The target was a DUF1905 domain-containing protein from Robiginitalea.

Target sequence: MIRSPEFETTLQDTHALALPDAVVRPFVEKDMRRVVVCARFEGKSVRYHAALQKRHGAFYIMFNRKNQKSLGVFPNDYFTVRLEEDQTEFGVDLPPELEEVFRQDTDALEMFRQLTPGACRSVIYWVRGVASPQRRIERSLTVSRRLHQGAKTASDLVKGKPD

Starting binder sequence: SDLSNEEMEEFAEAFKKVVSSILSSSSSSSSASEDALFKLFKKLMRYFMPKNPNEEDIRLFIKIFIQARRALR

Here is the predicted structure of the unmutated complex.
């Protein structure tokens, strides 16, 4: 697993963190498009997944308002960041319910892997978007059912009510 | 989890009996049988599953359904 050294940074353009080239280089050289961001400030920490983005020859990551609030930072605050290799298959954590469905139904998992990465994340967020475990189980089983029925897009997998 | 071993065995046995009945009475449409199975599973899960199930409860309910679905093939 690749981990960068810690570095200090601050908010840029209200929702972004500029990344030093030396910090990002090992990830870019391995063609990693997503990373885990670990930020620390005054005893608080946040950990989240982000896409490495490039603009005008510089790399950055998004740092949204929710994570800013959780870390307790404002513009002009400097805080500590470390990047880590994203070891998740889809660039986000699977909810336990969907993970178990795919463990028990490996054909559905293989069909799911044929979707675009963005479609996979959209489906995963749809499953995560309900609070009760019962409803997450229903959505997870619906995903596997619709995959077996030939659904090829996030829209077809999440459209309508779970069966 | 507040679900006792006896209650889970009762759920699994009731579910297996319904699966057997579906298999006995319907030989023409596995898709329709799977729809009926899923609707029954959702009703039984809402009745038996505690409000805050642990991960083992979640695994067990999912395992029971997937095994039954495979039996329908």
């Amino acid at each position: 697993m690749i981990r960068s050294p810690e570095f200090e940074t601050t908010l840029q353009d209200t929702h972004a963190l500029a990344l030093p080239d030396a910090v990002v280089r090992p990830f870019v050289e391995k063609d990693m498009r997503r990373v885990v961001v670990c930020a620390r400030f005054e005893g608080k920490s946040v950990r989240y997944h982000a896409a490495l983005q490039k603009r005008h020859g510089a790399f950055y990551i998004m740092f949204n308002r929710k994570n800013q609030k959780s870390l307790g930072v404002f513009p002009n605050d400097y805080f500590t960041v470390r990047l880590e290799e994203d070891q998740t298959e889809f660039g986000v954590d699977l909810p336990p319910e969907l993970e178990e469905v795919f463990r028990q139904d490996t054909d559905a998992l293989e069909m799911f892997r044929q979707l675009t990465p963005g479609a996979c994340r959209s489906v995963i967020y749809w499953v995560r978007g309900v609070a009760s475990p019962q409803r997450r189980i229903e959505r997870s089983l619906t995903v596997s059912r619709r995959l077996h029925q030939g659904a090829k897009t996030a829209s077809d997998l999440v459209k309508g009510k779970p069966d | 989890s507040d679900l006792s071993n006896e209650e889970m065995e009762e759920f699994a046995e009731a579910f297996k009996k319904v699966v057997s009945s579906i298999l006995s009475s319907s030989s023409s449409s596995s898709s329709a049988s799977e729809d009926a199975l899923f609707k029954l599973f959702k009703k039984l899960m809402r009745y038996f599953m505690p409000k805050n199930p642990n991960e083992e409860d979640i695994r067990l309910f999912i395992k029971i359904f997937i095994q039954a679905r495979r039996a329908l093939r």

Nothing was measured in a lab: every structure and every outcome here was a computed prediction.

## Step 1: Position 41

We began with F41Q, in the binder's second helix, where Phe41 rested against the target's Leu141. With F41Q introduced, the predicted affinity for the target held steady.

Gln41 only grazed the target's Glu138, Leu141 and Asp163. The binder's Phe38, however, picked up contacts with Thr142 and Arg145 on the target, which may have made up for the missing ring. The starting design remained our template, the best design so far.

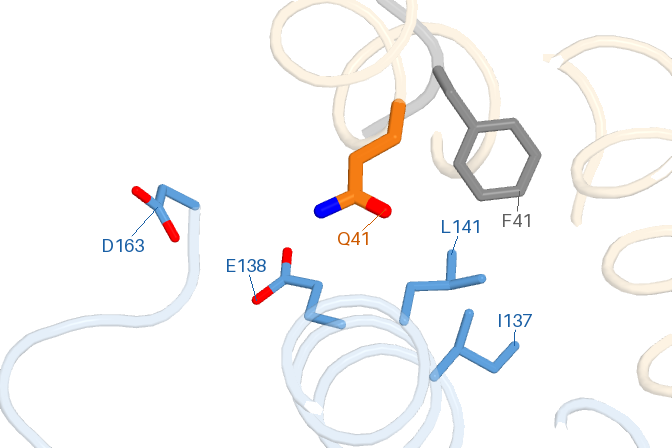
F41Q, with the old side chain in gray, the new one in orange, and the target's Ile137, Glu138, Leu141 and Asp163 in blue. Only one of the repeated predictions is pictured each time, with dashes for its possible hydrogen bonds; the text counts only contacts that most of the models share.

## Step 2: Position 59

Next came R59K, in the third helix. The binder's Arg59 formed a salt bridge with the target's Glu100, while lying near the target's similarly charged Arg103. The predicted outcome for R59K, compared with the template, was a wash.

Lys59 still leaned on Glu100 and still sat near Arg103, but the salt bridge was gone. That bridge was apparently worth little, perhaps because attraction and repulsion were so close together. We kept the template.

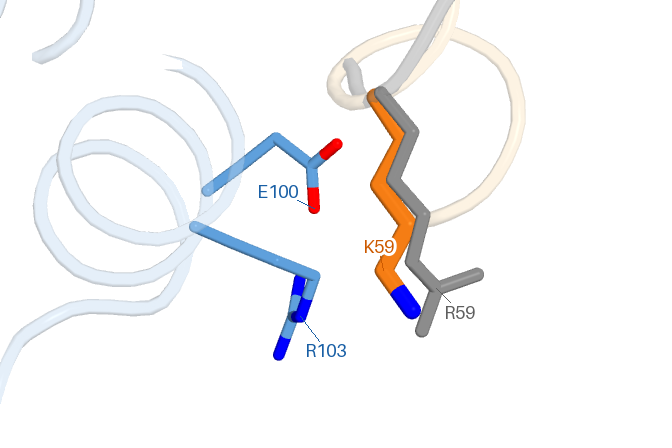
R59K beside the target's Glu100 and Arg103.

## Step 3: Positions 31, 45 and 69

S31E/M45Q/R69D touched two of the binder's helices. In the second, Ser31 had no stable partner, while Met45 lay across the target's Gln134, Ile137 and Glu138. In the third, Arg69 made a salt bridge to the target's Asp105 and a hydrogen bond to its Ser144. This variant, modelled against the target, showed a loss in affinity.

Gln45 reached only Gln134, and neither Glu31 nor Asp69 found a lasting partner. The binder's Asp35 also lost its salt bridge to the target's Arg145. Taking hydrophobic cover off Ile137 could have hurt, as could reversing a charge near Asp105, but we could not separate the causes. All three replacements were dropped.

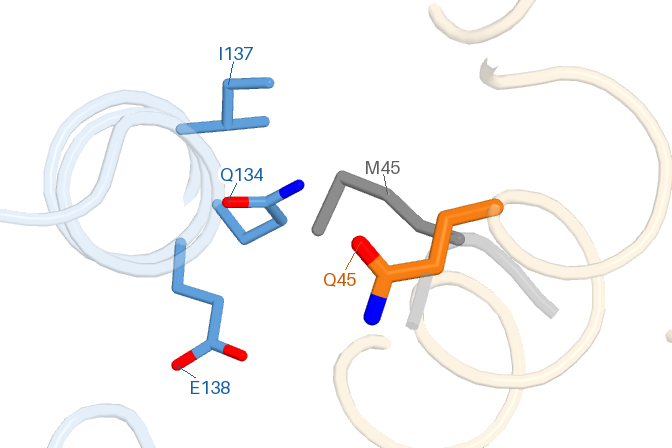
M45Q with the target's Gln134, Ile137 and Glu138.

## Step 4: Position 53

P53R took us to the loop between the binder's second and third helices, where Pro53 sat against the target's Pro133. In the P53R variant, the computed bond with the target was weaker than in the template.

Arg53 hardly reached Pro133, and new contacts from the binder's Glu55 and Ile58 evidently did not compensate. Proline offers a compact nonpolar surface and restrains the backbone, so a long, flexible arginine may have given up both advantages. Pro53 stayed.

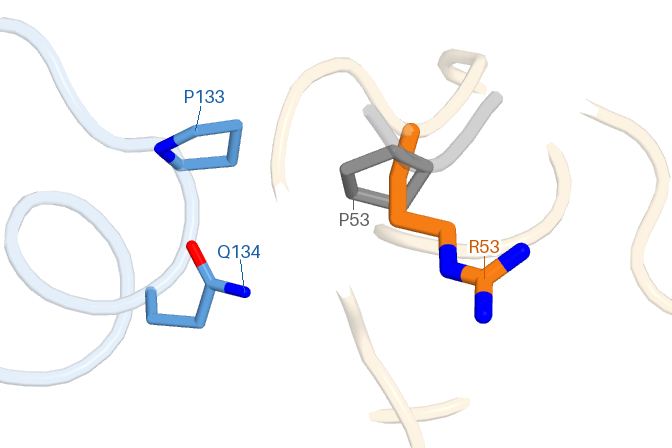
P53R near the target's Pro133 and Gln134.

## Step 5: Position 70

R70I lay near the end of the third helix, where the binder's Arg70 donated a hydrogen bond to the backbone of the target's Gln104. With this variant, binding was expected to stay level with the template.

An isoleucine side chain cannot make that bond, and Ile70 found no other regular contact. This suggested that the bond was dispensable, as hydrogen bonds often are where water can stand in. The template was unchanged.

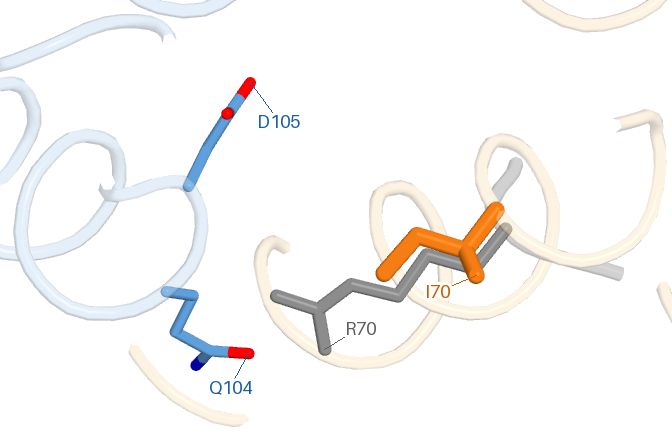
R70I alongside the target's Gln104 and Asp105.

## Step 6: Position 65

F65R was also in the third helix, where the binder's Phe65 pressed against the target's Leu141. With F65R, the binder was predicted to rank below the template.

Arg65 still touched Leu141, but it brought a positive charge close to the target's Arg145. Repulsion, together with the loss of a broad hydrophobic ring, was the likely cost. We kept Phe65.

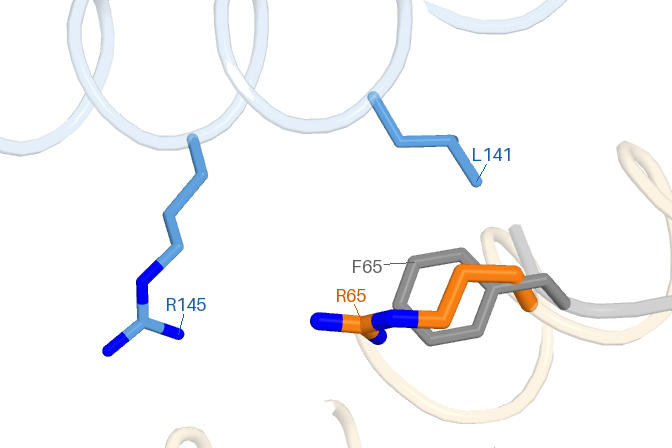
F65R with the target's Leu141 and Arg145.

## Step 7: Position 45

M45W returned us to the binder's Met45, the second-helix residue spanning the target's Gln134, Ile137 and Glu138. With tryptophan introduced, the predicted affinity fell.

Trp45 touched Gln134 and Ile137, and even made a hydrogen bond to Gln134. Around it, though, the binder's Phe41 left the target's Leu141 for Glu138, and the binder's Lys42 lost its hydrogen bond to the target's Asp163 backbone. The large, rigid ring may have been too bulky for the helix to sit as before. It was not carried forward.

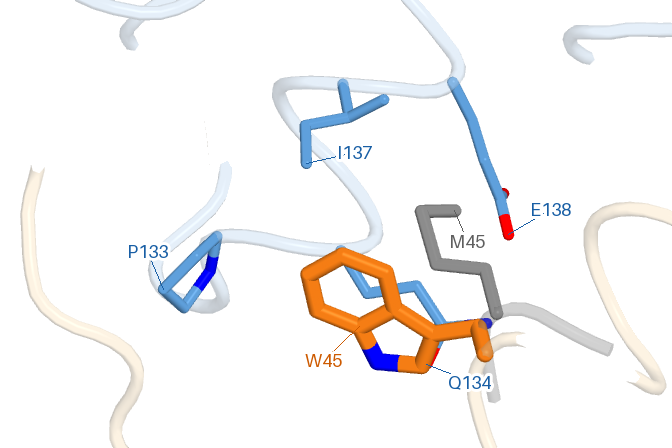
M45W among the target's Pro133, Gln134, Ile137 and Glu138.

## Step 8: Position 42

K42Q came next, in the second helix. The binder's Lys42 lay against the target's Glu138 and Asp163, hydrogen-bonding to the backbone of the latter. The predicted outcome for K42Q, set against the template, was a gain.

Gln42 made a hydrogen bond to Glu138. Further along the helix, the binder's Ser31 and Glu34 engaged the target's Arg145, through a backbone hydrogen bond and a salt bridge respectively. The binder's Phe38 traded the target's Leu141 for Pro162, and its Arg69 lost the salt bridge to the target's Asp105.

On charge alone, we might have preferred lysine beside two acidic residues. The shorter, neutral amide perhaps let the whole helix settle more favorably. K42Q became the template.

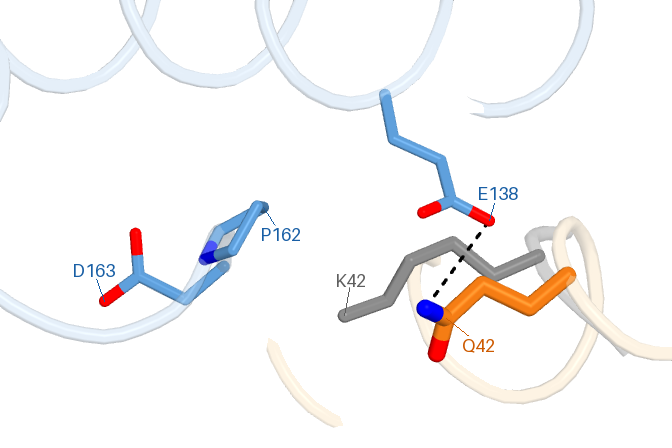
K42Q with the target's Glu138, Pro162 and Asp163.

## Step 9: Position 63

K63R altered the third helix, where the binder's Lys63 rested on the target's Gln104. This variant, modelled against the target, showed no change in affinity.

Arg63 rested on Gln104 too, while the binder's Met49 slipped off the target's Ile137. One long, positive side chain seemed to do the same job as the other, and the template stood.

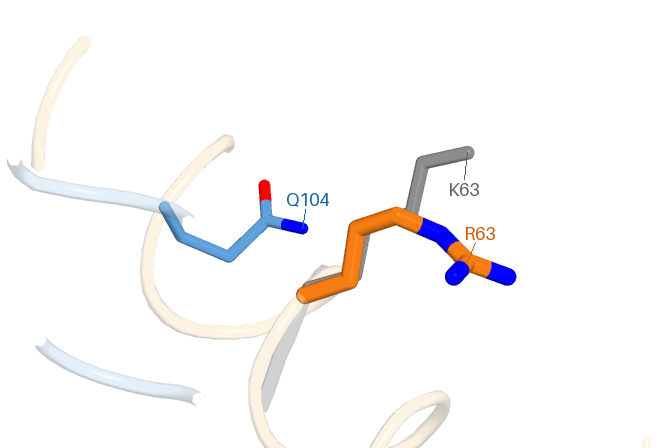
K63R next to the target's Gln104.

## Step 10: Positions 15, 33 and 45

In F15M/S33K/M45L, neither the binder's Phe15, in the first helix, nor its Ser33, in the second, had been in regular contact with the target. Met45 had been covering the target's Gln134, Ile137 and Glu138. In this variant, the computed bond with the target was stronger than in the template.

Met15 and Lys33 also stayed clear of the target. Leu45 held on to Gln134 and Ile137, and the binder's Gln42 added a hydrogen bond involving backbone atoms with Gln134.

Leucine is hydrophobic, unlike glutamine, and compact, unlike tryptophan, so a better fit at position 45 was a reasonable reading. But the other two replacements could have acted through the binder's fold, and no variant isolated any of the three. All entered the template together.

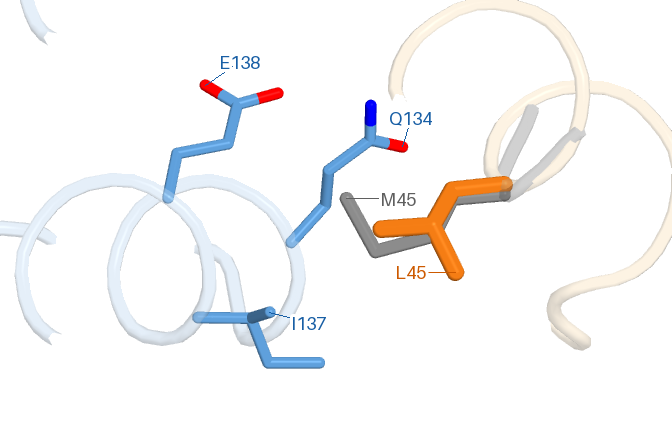
M45L with the target's Gln134, Ile137 and Glu138.

## Step 11: Position 66

I66L concerned the third helix, where the binder's Ile66 nestled against the target's Val101, Gln104 and Leu141. Once leucine was in place, binding was expected to stay level with the template.

Leu66 kept Gln104 and Leu141 but no longer reached Val101. The site appeared to accept either branching pattern in a hydrophobic side chain of this size. We retained Ile66.

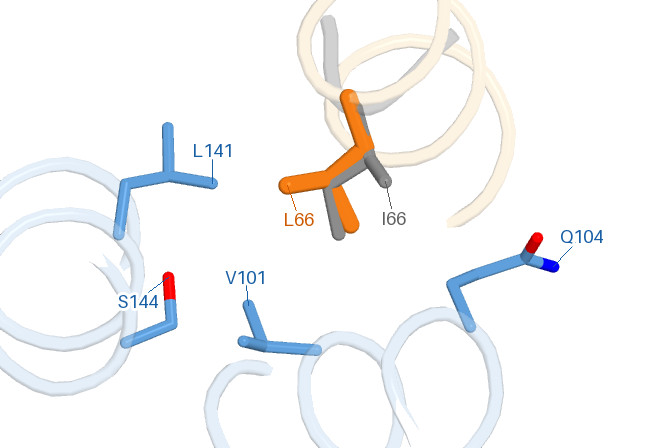
I66L among the target's Val101, Gln104, Leu141 and Ser144.

## Step 12: Positions 38, 41 and 65

F38N/F41L/F65M replaced three of the binder's aromatic rings. In the second helix, Phe38 met the target's Glu138, Pro162 and Asp163, and Phe41 met its Ile137 and Leu141. Phe65, in the third helix, also met Leu141. With these replacements, the binder was predicted to rank far below the template.

Asn38 touched only Asp163, Leu41 lost steady contact altogether, and Met65 stayed on Leu141. The binder's Ser31 and Glu34 also lost their bonds to the target's Arg145. New polar contacts, including a salt bridge from the binder's Arg46 to the target's Glu138, did not rescue the design.

Phe41 alone had been replaceable in the starting design, so the damage may have come from another position or from removing so much aromatic surface at once. We discarded the set.

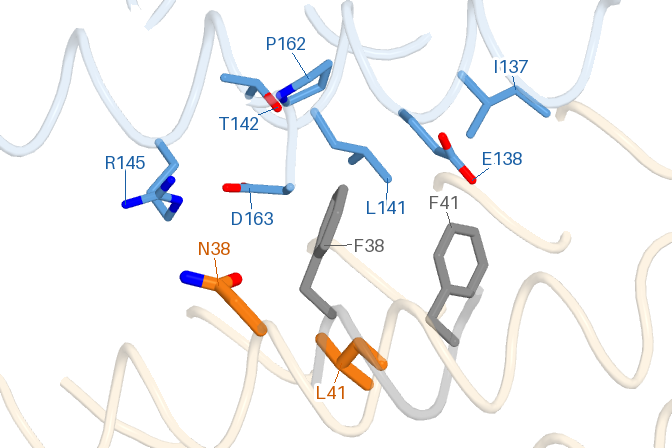
F38N/F41L with target residues including Ile137, Glu138, Leu141, Pro162 and Asp163.

## Step 13: Position 34

E34M was in the second helix, where the binder's Glu34 lay along the target's Arg145 and formed a salt bridge with it. With E34M introduced, the predicted affinity held steady.

Met34 still lay along Arg145, without the charge pairing, and the binder's Arg69 regained its bridge to the target's Asp105. Either that balanced the loss, or the Glu34 bridge had mattered little. The template stayed as it was.

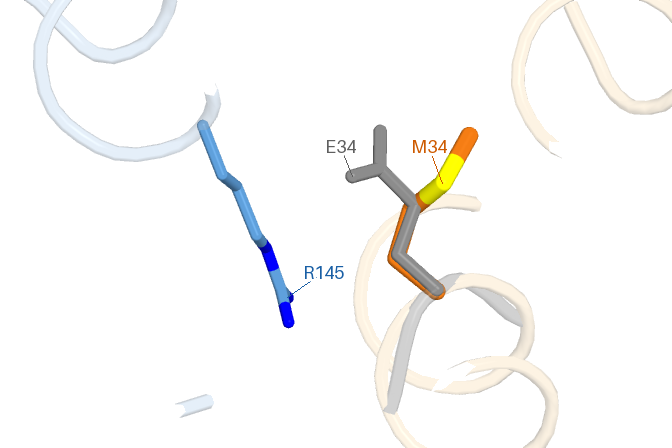
E34M beside the target's Arg145.

## Step 14: Position 14

A14L took us to the binder's first helix, where Ala14 made no lasting contact with the target. The predicted outcome for A14L, relative to the template, was a wash.

Leu14 made none either. The extra bulk was presumably tolerated but too far from the target to help, and we left Ala14 in place.

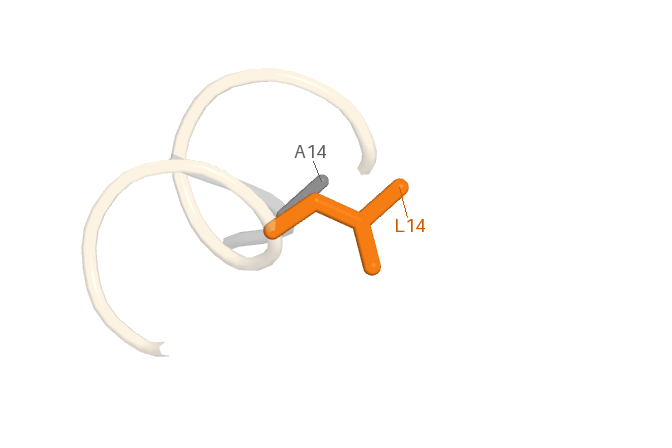
A14L, with no target residue near enough to be drawn.

## Step 15: Position 63

K63R came up again, now on the template containing Leu45. The binder's Lys63 still rested on the target's Gln104. The variant, modelled against the target, showed no change in affinity.

This time Arg63 also reached the target's Glu100 and formed a salt bridge. As at position 59, pairing with that glutamate seemed to add little, so Lys63 remained.

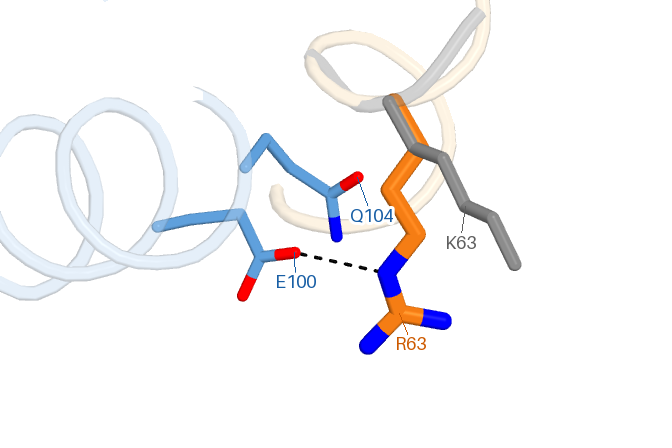
K63R with the target's Glu100 and Gln104.

## Step 16: Positions 34, 63 and 66

E34M/K63R/I66L combined replacements we had seen singly. In the template, Glu34 paired with the target's Arg145, Lys63 touched its Gln104, and Ile66 touched its Val101, Gln104 and Leu141. In this variant, the computed bond with the target was about as strong as in the template.

Met34 only brushed Arg145, Arg63 bridged to the target's Glu100, and Leu66 again let go of Val101. Polar contacts came and went elsewhere, apparently with no net effect. None of these replacements was adopted.

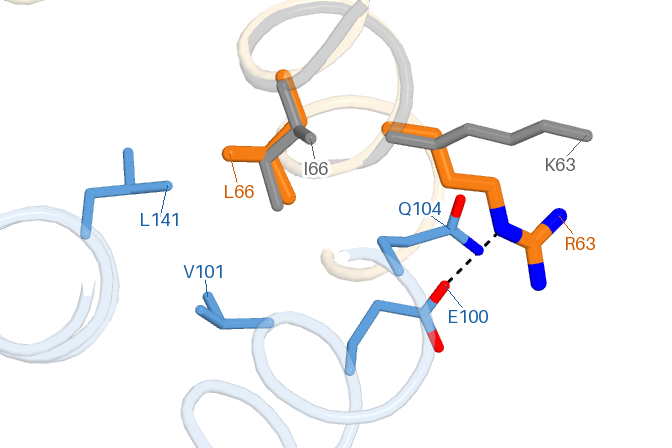
K63R/I66L with the target's Glu100, Val101, Gln104 and Leu141.

## What the target wanted

The best design overall was the template from step 10, carrying F15M/S33K/K42Q/M45L. It was predicted to bind far better than the starting design, with a confidently modelled interface.

Final binder sequence: SDLSNEEMEEFAEAMKKVVSSILSSSSSSSSAKEDALFKLFQKLLRYFMPKNPNEEDIRLFIKIFIQARRALR

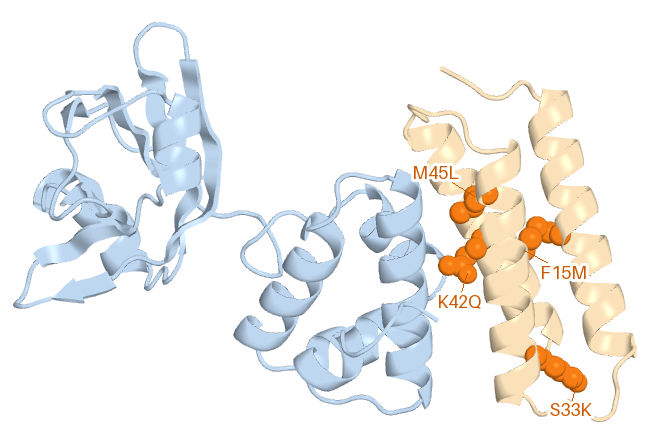
The final complex, with the target in pale blue, the binder in pale orange, and side chains that differ from the start as orange spheres.

The predictions favored hydrophobic cover over the target's Val101, Ile137 and Leu141, supplied by the binder's second and third helices. That meant a medium-sized nonpolar residue such as leucine at binder position 45, isoleucine or leucine at 66, and phenylalanines at 38, 41 and 65 as a group, although Phe41 alone could be spared early on. The binder's Ile58 and Ile62 also lay on this surface but were never varied.

Around that core, the predictions favored glutamine over lysine at binder position 42, facing the target's Glu138, and proline at 53, against the target's Pro133. The charged residues at binder positions 34, 59, 63 and 70 were more forgiving, with their salt bridges and hydrogen bonds coming or going at little predicted consequence.

What the predictions argued against in the binder was tryptophan at 45, arginine at 53, a positive charge at 65 near the target's Arg145, and, less certainly, glutamine at 45 combined with acidic residues at 31 and 69. The heaviest predicted penalty came from removing the rings at 38, 41 and 65 together.